Mutating an antibody Fv against an SsgA family regulator

Our target is an SsgA family sporulation/cell division regulator from Nonomuraea: MAATDLLARYTPLPVEDMATGDILAGELVYGPGTDPDRVIVLLPGRAPLLVAHADLAGCLTRTVRAELDGGLRLTMFPQAGGVSVVWELSQLSPDGERETVLLVRVGTGWLLPYLSAAANVAPEGVELPVADWDAEAARFFGGHQ

We start from this antibody Fv, numbered sequentially along each chain: VH: QVQLQESGPGLVKPSETLSLTCTVSGFSVSSHNWHWVRQAPGKGLEWLGVIYKGGFTIYNTPFTSRLTISVDTSKNQFSLKLSSVTAADTAVYYCARRNRLALDHWGQGTLVTVSS VL: EIVLTQSPDFQSVTPKEKVTITCRASQSVRNLLHWYQQKPDQSPKLLIKHASTLESGIPSRFSGSGSGTDFTLTINSLEAEDAATYYCQQSFSDLYTFGQGTKLEIK

This is the structural model for those sequences.
Amino acid sequence: MAATDLLARYTPLPVEDMATGDILAGELVYGPGTDPDRVIVLLPGRAPLLVAHADLAGCLTRTVRAELDGGLRLTMFPQAGGVSVVWELSQLSPDGERETVLLVRVGTGWLLPYLSAAANVAPEGVELPVADWDAEAARFFGGHQ
Amino acid sequence: QVQLQESGPGLVKPSETLSLTCTVSGFSVSSHNWHWVRQAPGKGLEWLGVIYKGGFTIYNTPFTSRLTISVDTSKNQFSLKLSSVTAADTAVYYCARRNRLALDHWGQGTLVTVSS
Amino acid sequence: EIVLTQSPDFQSVTPKEKVTITCRASQSVRNLLHWYQQKPDQSPKLLIKHASTLESGIPSRFSGSGSGTDFTLTINSLEAEDAATYYCQQSFSDLYTFGQGTKLEIK
């Protein structure tokens, strides 16, 4: 299937669960023939999240609030120094209160390889930052792979 | 039992580099993230920085140009270097282990005095 | 920078009484707020992590509560060995910060 081939591109995304300190084995998945503006974010034990590329790129420098399917909101907070981003997944409870369901720390060194790879196959007009991937990956979280 | 022990010179001259080592016992230095915190006499705690597993570092903003934290896995140690010191850098220096985002083990602390 | 403001700065208290120390954050730190005890001439010691989880080996007279910006450390039935300075600390930011400390003395 062309759709299966479209999901053949992915990068590891280790994340630190801020409630436990455990490292979760996430992934970013992108296919050229799928929605060209979105990436699939896979986190263990959760349904796939569809996140706009613009939001993923934007979270490197500014707080981004993304409304997702199923009443979920992903808020992404870049940290001082520009080396990590906190991702907060929240939902509205039946009482109308917003409840955090996941809080993770993500290294920008793991986001940059995906964003660079997506630029090589990205739709026309998308600009992505360029980084020294080996230096970024080696410096962030170290053995959190 | 995890134990942390700071070591290094207790007296450093102004403009020189303060250098401290934390020796880790009971756990591998490569299994956790490690912090430095200091406390000027009679003052509160000041966070200096952290080294993550595999060598990634984050330093508190006032120290980004002067501070280096590093790991020596063969000696099971991590260390701190603070360059261009002044009297304001006189403090007790603590090393600490991160666990579940809190600092659950601390060394005994070592006083470093910056004086000519 | 996330500023943590403790109250009070100093408190003289009677043994066996309840003591309450507060910590206010300049922005939400969720539940990523931790409490430390530092006795004179000693290293800080972790008491409570994640706002309310008591660290192993800490007496049950210590408790923590709060979330977001407002947090409380409570000591029920204060004992003489609880004379110390208490600090809150947040780990929501990559740049950890401490409160200014609250010194407790026993009458």

Every structure and binding effect here is a computed prediction, and nothing has been measured.

Step 1. We put glutamate in place of both VH Leu101 and VL Asp94. The leucine rests on the target's Met18, while the aspartate touches target Gln79, hydrogen-bonds to Ser84 and forms a salt bridge with Arg105. Predicted affinity is lower, so the starting design remains our baseline. The variant has no reliable placement on the target. A charge beside methionine may be costly, as may a longer acid at VL 94.

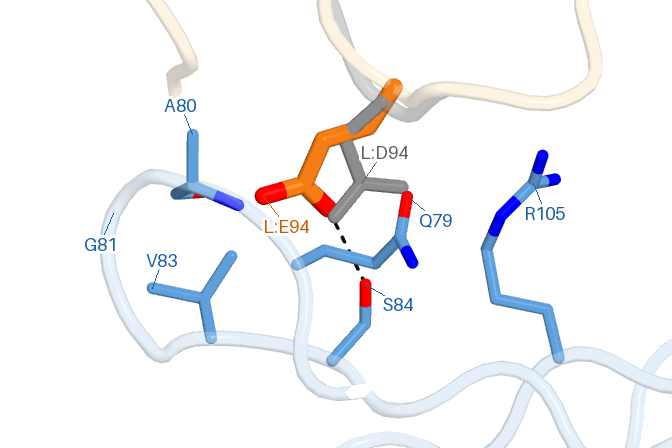
Glutamate (orange) in place of VL Asp94 (gray), with target residues including Gln79, Ser84 and Arg105 in blue. These views use one predicted model apiece and draw its polar contacts as dashes; some don't hold up in repeat predictions, and the text doesn't count them.

Step 2. Next comes lysine in place of VH Phe56, which lies against target Val83, Arg139 and Phe140, and leucine in place of VL Asp94, the partner of target Ser84 and Arg105. This is a poorer predicted binder than the baseline. Its position is uncertain, but leucine cannot make a carboxylate's polar bonds, and lysine might be repelled by target Arg139.

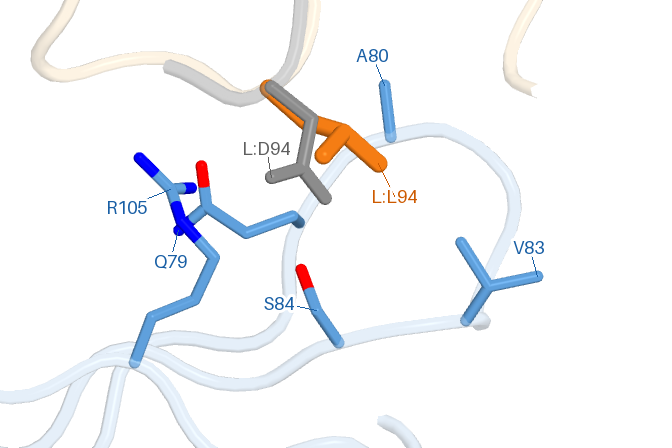
Leucine in place of VL Asp94, overlaid on the baseline pose near target Gln79, Ser84 and Arg105.

Step 3. Leucine again stands in place of VL Asp94, now with phenylalanine in place of VH Tyr52, which touches target Phe141. The pair is computed to be unfavorable, and we drop it. No dependable binding geometry emerges. Both mutations remove hydrogen-bonding groups, and the aspartate's lost bonds are a plausible, unproven cause.

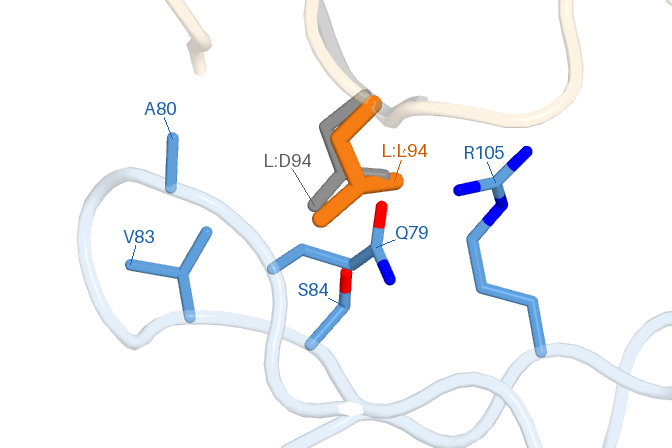
Leucine in place of VL Asp94, superimposed on the baseline pose with target Gln79, Ala80, Val83, Ser84 and Arg105.

Step 4. In CDR-H2 we try tryptophan in place of VH Gly55, which has no consistent target contact, and tyrosine in place of VH Phe56, beside target Val83, Arg139 and Phe140. The mutations are expected to reduce affinity, so the baseline stands. The complex is too uncertain to read contacts from, though the loop may need glycine's flexibility or lack room for the added bulk.

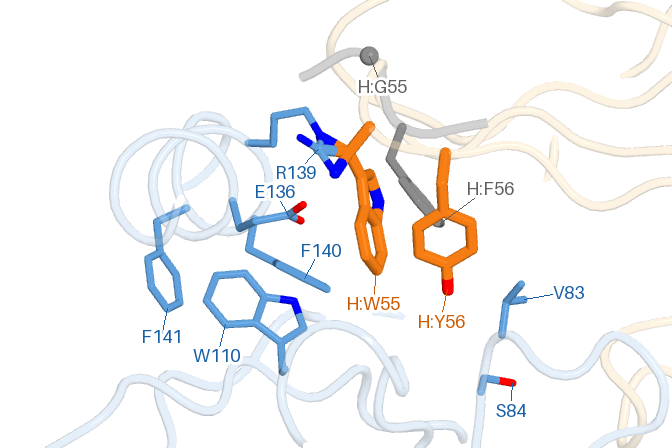
Tryptophan and tyrosine in place of VH Gly55 and Phe56, near target Val83, Arg139 and Phe140.

Step 5. Now we put lysine in place of VH Arg100, which leans on target Thr20, and histidine in place of VL Arg30, which forms a salt bridge with target Glu88. The result is a better predicted binder and becomes the baseline. VH Lys100 only grazes Thr20, while VL His30 hydrogen-bonds to Glu88 and also meets target Phe77 and Leu103. A polar ring may suit this partly acidic, partly hydrophobic patch, although either mutation could be responsible.

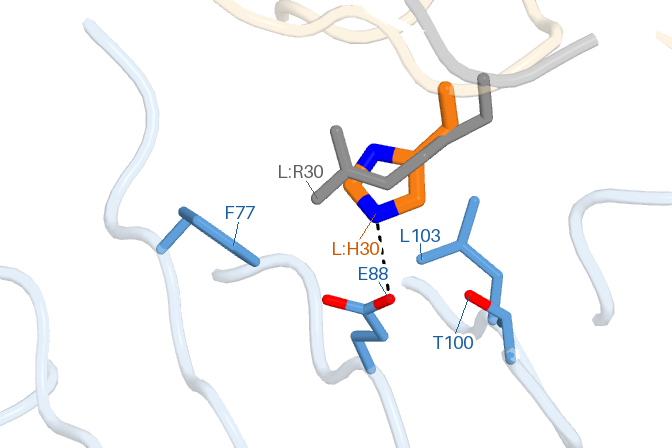
Histidine in place of VL Arg30, with target Phe77, Glu88, Thr100 and Leu103.

Step 6. Consider aspartate in place of VL Ser93, a CDR-L3 residue that just brushes target Gln79 and Arg105. Predicted affinity is higher, and we carry the mutation forward. VL Asp93 hydrogen-bonds to the backbone of target Ala80. With nothing else mutated, the gain belongs to this residue, probably because the new bond helps anchor the loop.

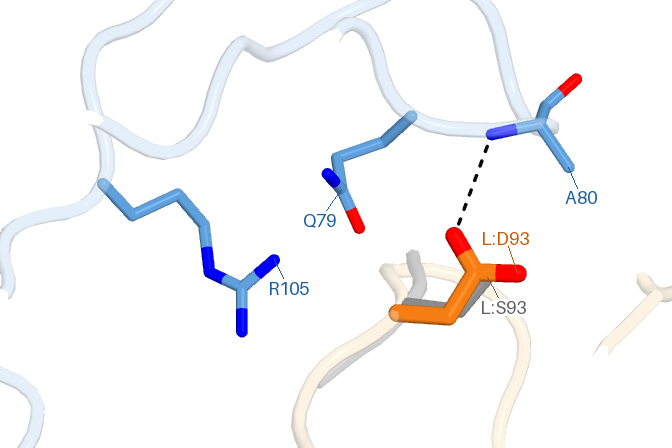
Aspartate in place of VL Ser93, with target Gln79, Ala80 and Arg105.

Step 7. We try tyrosine in place of VH Gly54, which skims target Ala138, Gly142 and Gly143, and methionine in place of VH Leu101, against target Met18. This combination is computed to be unfavorable and is set aside. The tyrosine reaches target Ala137 and Ala138, and the methionine touches Met18 and Gly21, while VH Lys100 loses contact with target Thr20. The contacts don't clearly explain the result, but notice that touching new residues is no guarantee of improvement.

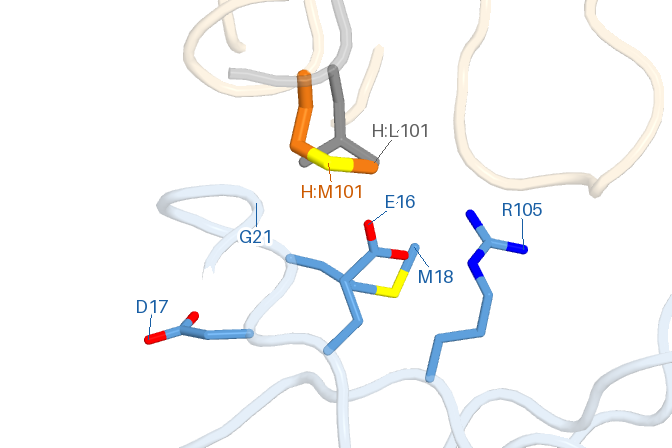
Methionine in place of VH Leu101, with target residues including Glu16, Met18 and Gly21.

Step 8. Here we have leucine in place of VH Ile58, which touches target Val83, and tyrosine in place of VH Arg98, which forms a salt bridge with target Glu16. Together they are expected to enhance affinity, and both join the baseline. The leucine spans target Gly81 and Val83, and the tyrosine hydrogen-bonds to Glu16. VH Lys100 trades target Thr20 for a salt bridge with Asp22, VH Leu101 gains target Thr20 and Gly21, and VL Phe92 loses target Phe77. In the starting design VH Arg98 sits near target Arg105, so a neutral donor may ease repulsion, though neither mutation is tested alone.

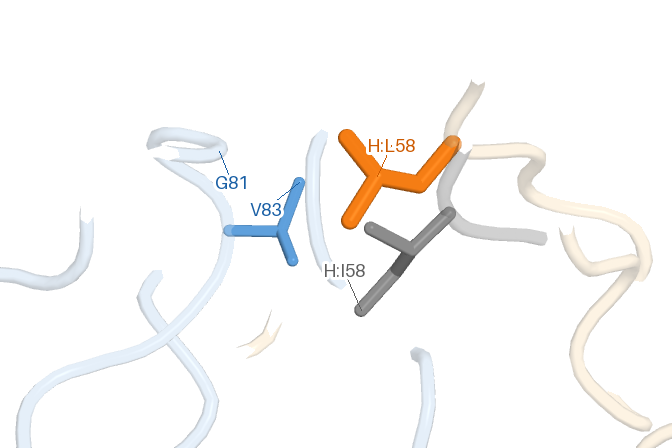
Leucine in place of VH Ile58, with target Gly81 and Val83.

Step 9. In CDR-L3 we put tyrosine in place of VL Ser91 and threonine in place of VL Asp94. The serine's backbone hydrogen-bonds to target Arg105, and the aspartate bonds to the target's Ser84 side chain and the backbone of Val83 and Ser84. Predicted affinity is far lower, and we keep neither. The Fv cannot be placed with confidence. Tyrosine may crowd the interface, while threonine lacks the aspartate's charge and reach.

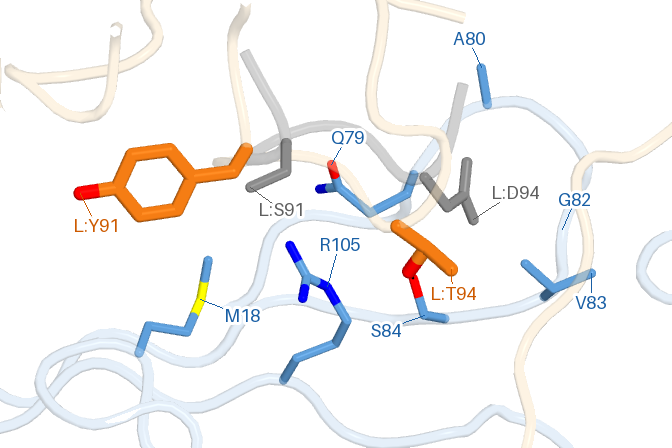
Tyrosine and threonine in place of VL Ser91 and Asp94, near target Met18, Val83, Ser84 and Arg105.

Step 10. What about leucine in place of VL Asp93, which bonds to the backbone of target Ala80? It gives a much poorer predicted binder, so aspartate stays. There is no trustworthy complex to inspect, but leucine's side chain cannot form a hydrogen bond, which fits the idea of a polar anchor here.

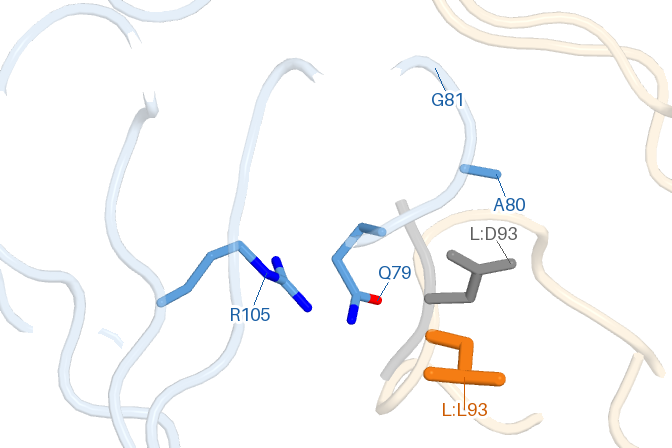
Leucine in place of VL Asp93, with target Gln79, Ala80, Gly81 and Arg105.

Step 11. We now test glutamate in place of VL Asp94 by itself. The aspartate nestles against target Gln79, Gly81 and Val83, hydrogen-bonding to Val83 and Ser84. The mutation is computed to be strongly unfavorable, and the baseline holds. Glutamate still bonds to the Ser84 side chain, but its backbone partners shift to target Gly81 and Gly82. Contacts change elsewhere too: VL Phe92 regains target Phe77, for example, while VH Leu58 loses target Val83 and VL His50 loses its bond to target Met18. The charge is the same, so the extra methylene probably nudges the interface out of register.

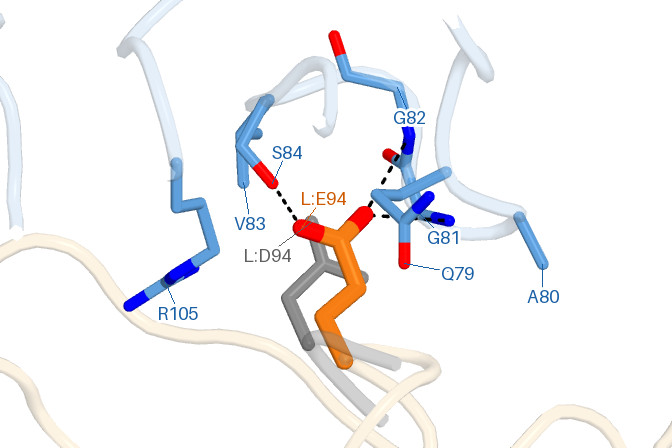
Glutamate in place of VL Asp94, with target Gln79 through Ser84 and Arg105.

Step 12. Take glutamine in place of VH Lys100, which touches target Gly21 and pairs with Asp22, and tryptophan in place of VL Phe92, which sits on target Val86. This is expected to reduce affinity, and we discard it. The tryptophan keeps its predecessor's backbone bond to target Arg105 and spreads over Met18, Phe77, Val86 and Leu103, but the glutamine makes only glancing contact. The lost salt bridge may outweigh anything the larger ring adds.

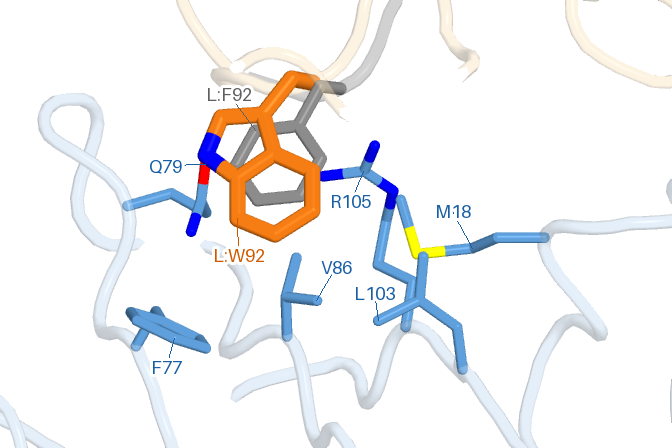
Tryptophan in place of VL Phe92, near target Met18, Phe77, Val86 and Leu103.

Step 13. We put tyrosine in place of VH Leu58, beside target Gly81 and Val83, and glutamine in place of VL Ser91, whose backbone bonds to target Arg105. The variant is a far poorer predicted binder and is not kept. Its binding geometry is unresolved. Both side chains grow, so crowding at either site is a reasonable guess.

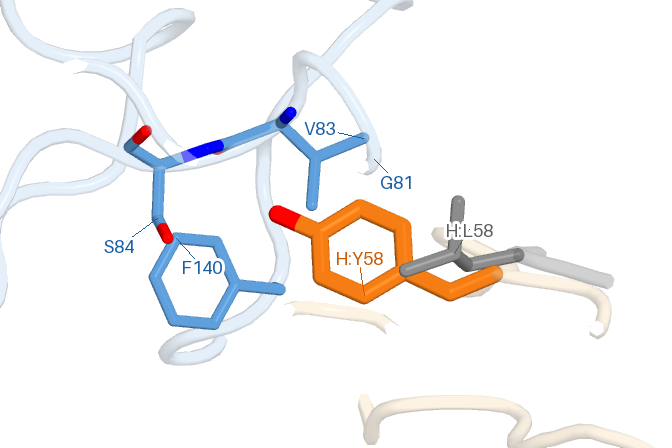
Tyrosine in place of VH Leu58, overlaid on the baseline pose with target Gly81, Val83, Ser84 and Phe140.

Step 14. In CDR-L1 we try serine in place of VL Asn31, which makes no persistent contact with the target. The mutation is computed to be favorable and enters the baseline. Serine makes no persistent contact either, although VL Phe92 now touches target Gln79. Direct contacts don't explain the gain, which might come from a subtle change in loop shape.

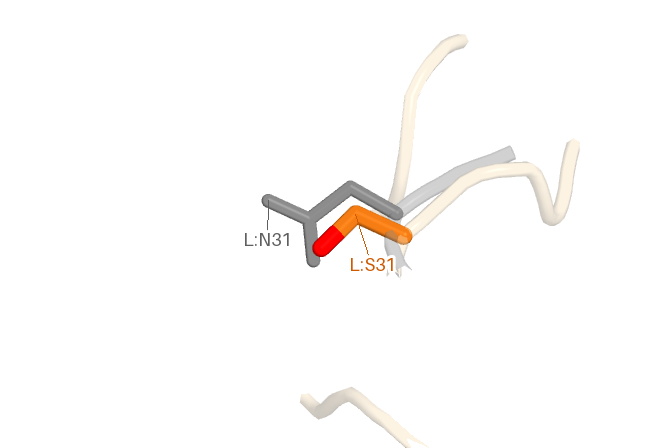
Serine in place of VL Asn31, with no target residue near enough to show.

Step 15. Next is phenylalanine in place of VH Tyr52, now against target Val83, with glutamate in place of VL Asp94, which bonds to target Gly82, Val83, Ser84 and Arg105. Predicted affinity is lower, leaving the baseline unchanged. The phenylalanine only brushes target Phe140. Glutamate keeps the hydrogen bonds and adds one to target Gly81, but lacks the Arg105 salt bridge, and its neighbors VL Phe92 and Asp93 no longer rest against target Gln79 and Ala80. The longer acid again seems to unsettle CDR-L3, though the VH mutation may contribute.

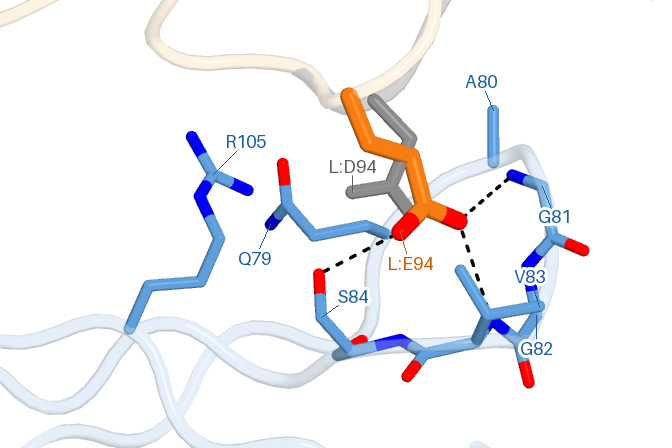
Glutamate in place of VL Asp94, beside target Arg105 and the stretch from Gln79 to Ser84.

Step 16. Now consider tryptophan in place of VL Leu32, which lies against target Met18. This is expected to reduce affinity sharply, so leucine stays. No convincing arrangement of the complex is found. Both residues are hydrophobic, which suggests that the indole is too large or too rigid for the space.

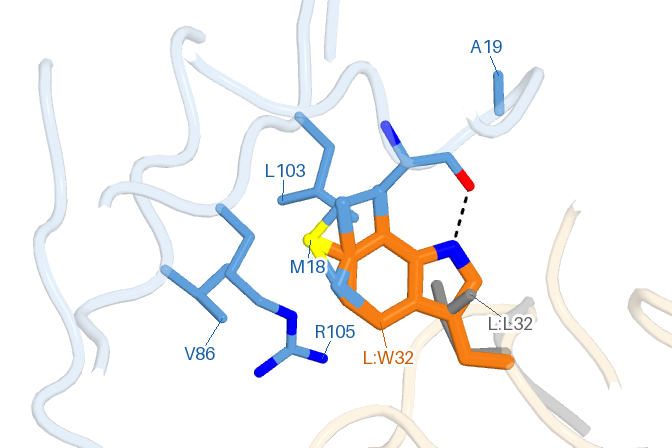
Tryptophan in place of VL Leu32, with target Met18, Ala19, Val86, Leu103 and Arg105.

Step 17. We put phenylalanine in place of VL His30, which bonds to target Glu88 and touches Leu103, and arginine in place of VL Phe92, which covers target Phe77, Gln79 and Val86. The pair makes a poorer predicted binder than the baseline. The new phenylalanine meets target Phe77, Glu88 and Leu103 without a hydrogen bond. The arginine keeps target Phe77 and bonds to Gln79, but gives up Val86 and the backbone bond to Arg105. VL Asp94 also loses its salt bridge and swaps target Ser84's backbone for Gly81's. These lost bonds probably matter, as may a new positive charge near target Arg105.

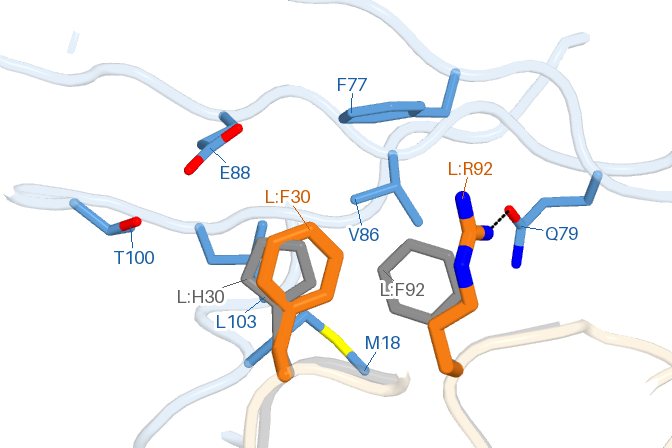
Phenylalanine and arginine in place of VL His30 and Phe92, near target Phe77, Gln79, Val86 and Glu88.

The best design overall is the baseline from step 14, a far better predicted binder than the start, with a confidently modelled interface. It carries Leu58, Tyr98 and Lys100 in VH, and His30, Ser31 and Asp93 in VL: VH: QVQLQESGPGLVKPSETLSLTCTVSGFSVSSHNWHWVRQAPGKGLEWLGVIYKGGFTLYNTPFTSRLTISVDTSKNQFSLKLSSVTAADTAVYYCARYNKLALDHWGQGTLVTVSS VL: EIVLTQSPDFQSVTPKEKVTITCRASQSVHSLLHWYQQKPDQSPKLLIKHASTLESGIPSRFSGSGSGTDFTLTINSLEAEDAATYYCQQSFDDLYTFGQGTKLEIK

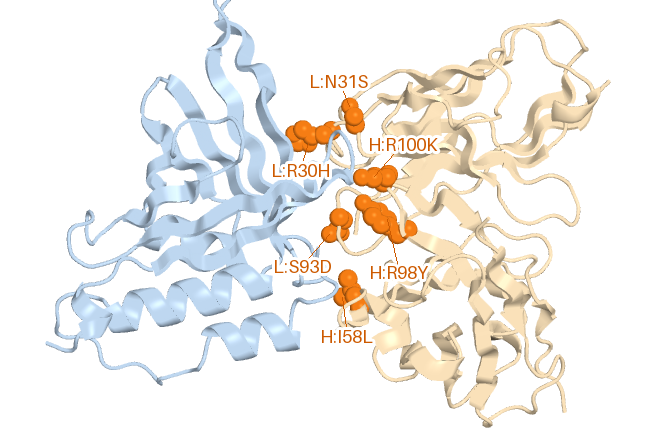
The whole final complex, with the target pale blue, the binder pale orange and the mutated side chains as orange spheres.

So what does this target want? The predictions most clearly favor short acidic side chains in CDR-L3: VL Asp93 for the backbone of target Ala80, and VL Asp94 for target Gly82 through Ser84 and Arg105. Around them, the favored design has moderately sized hydrophobic residues, with VL Phe92 on target Phe77 and Val86, VL Leu32 and VH Leu101 on target Met18, and VH Tyr52, Phe56 and Leu58 around target Val83. Serine is preferred to asparagine at VL 31, apparently indirectly.

On the weaker evidence of paired mutations, the predictions also favor hydrogen-bonding rings at VL 30 and VH 98, facing target Glu88 and Glu16, a lysine at VH 100 for target Asp22, and a small residue at VL 91. They argue against lengthening or neutralizing VL Asp94, making VL 93 hydrophobic, or putting a bulky ring at VL 32. On this surface, predicted affinity seems to depend more on well-placed polar bonds and side chains of fitting size than on extra contact.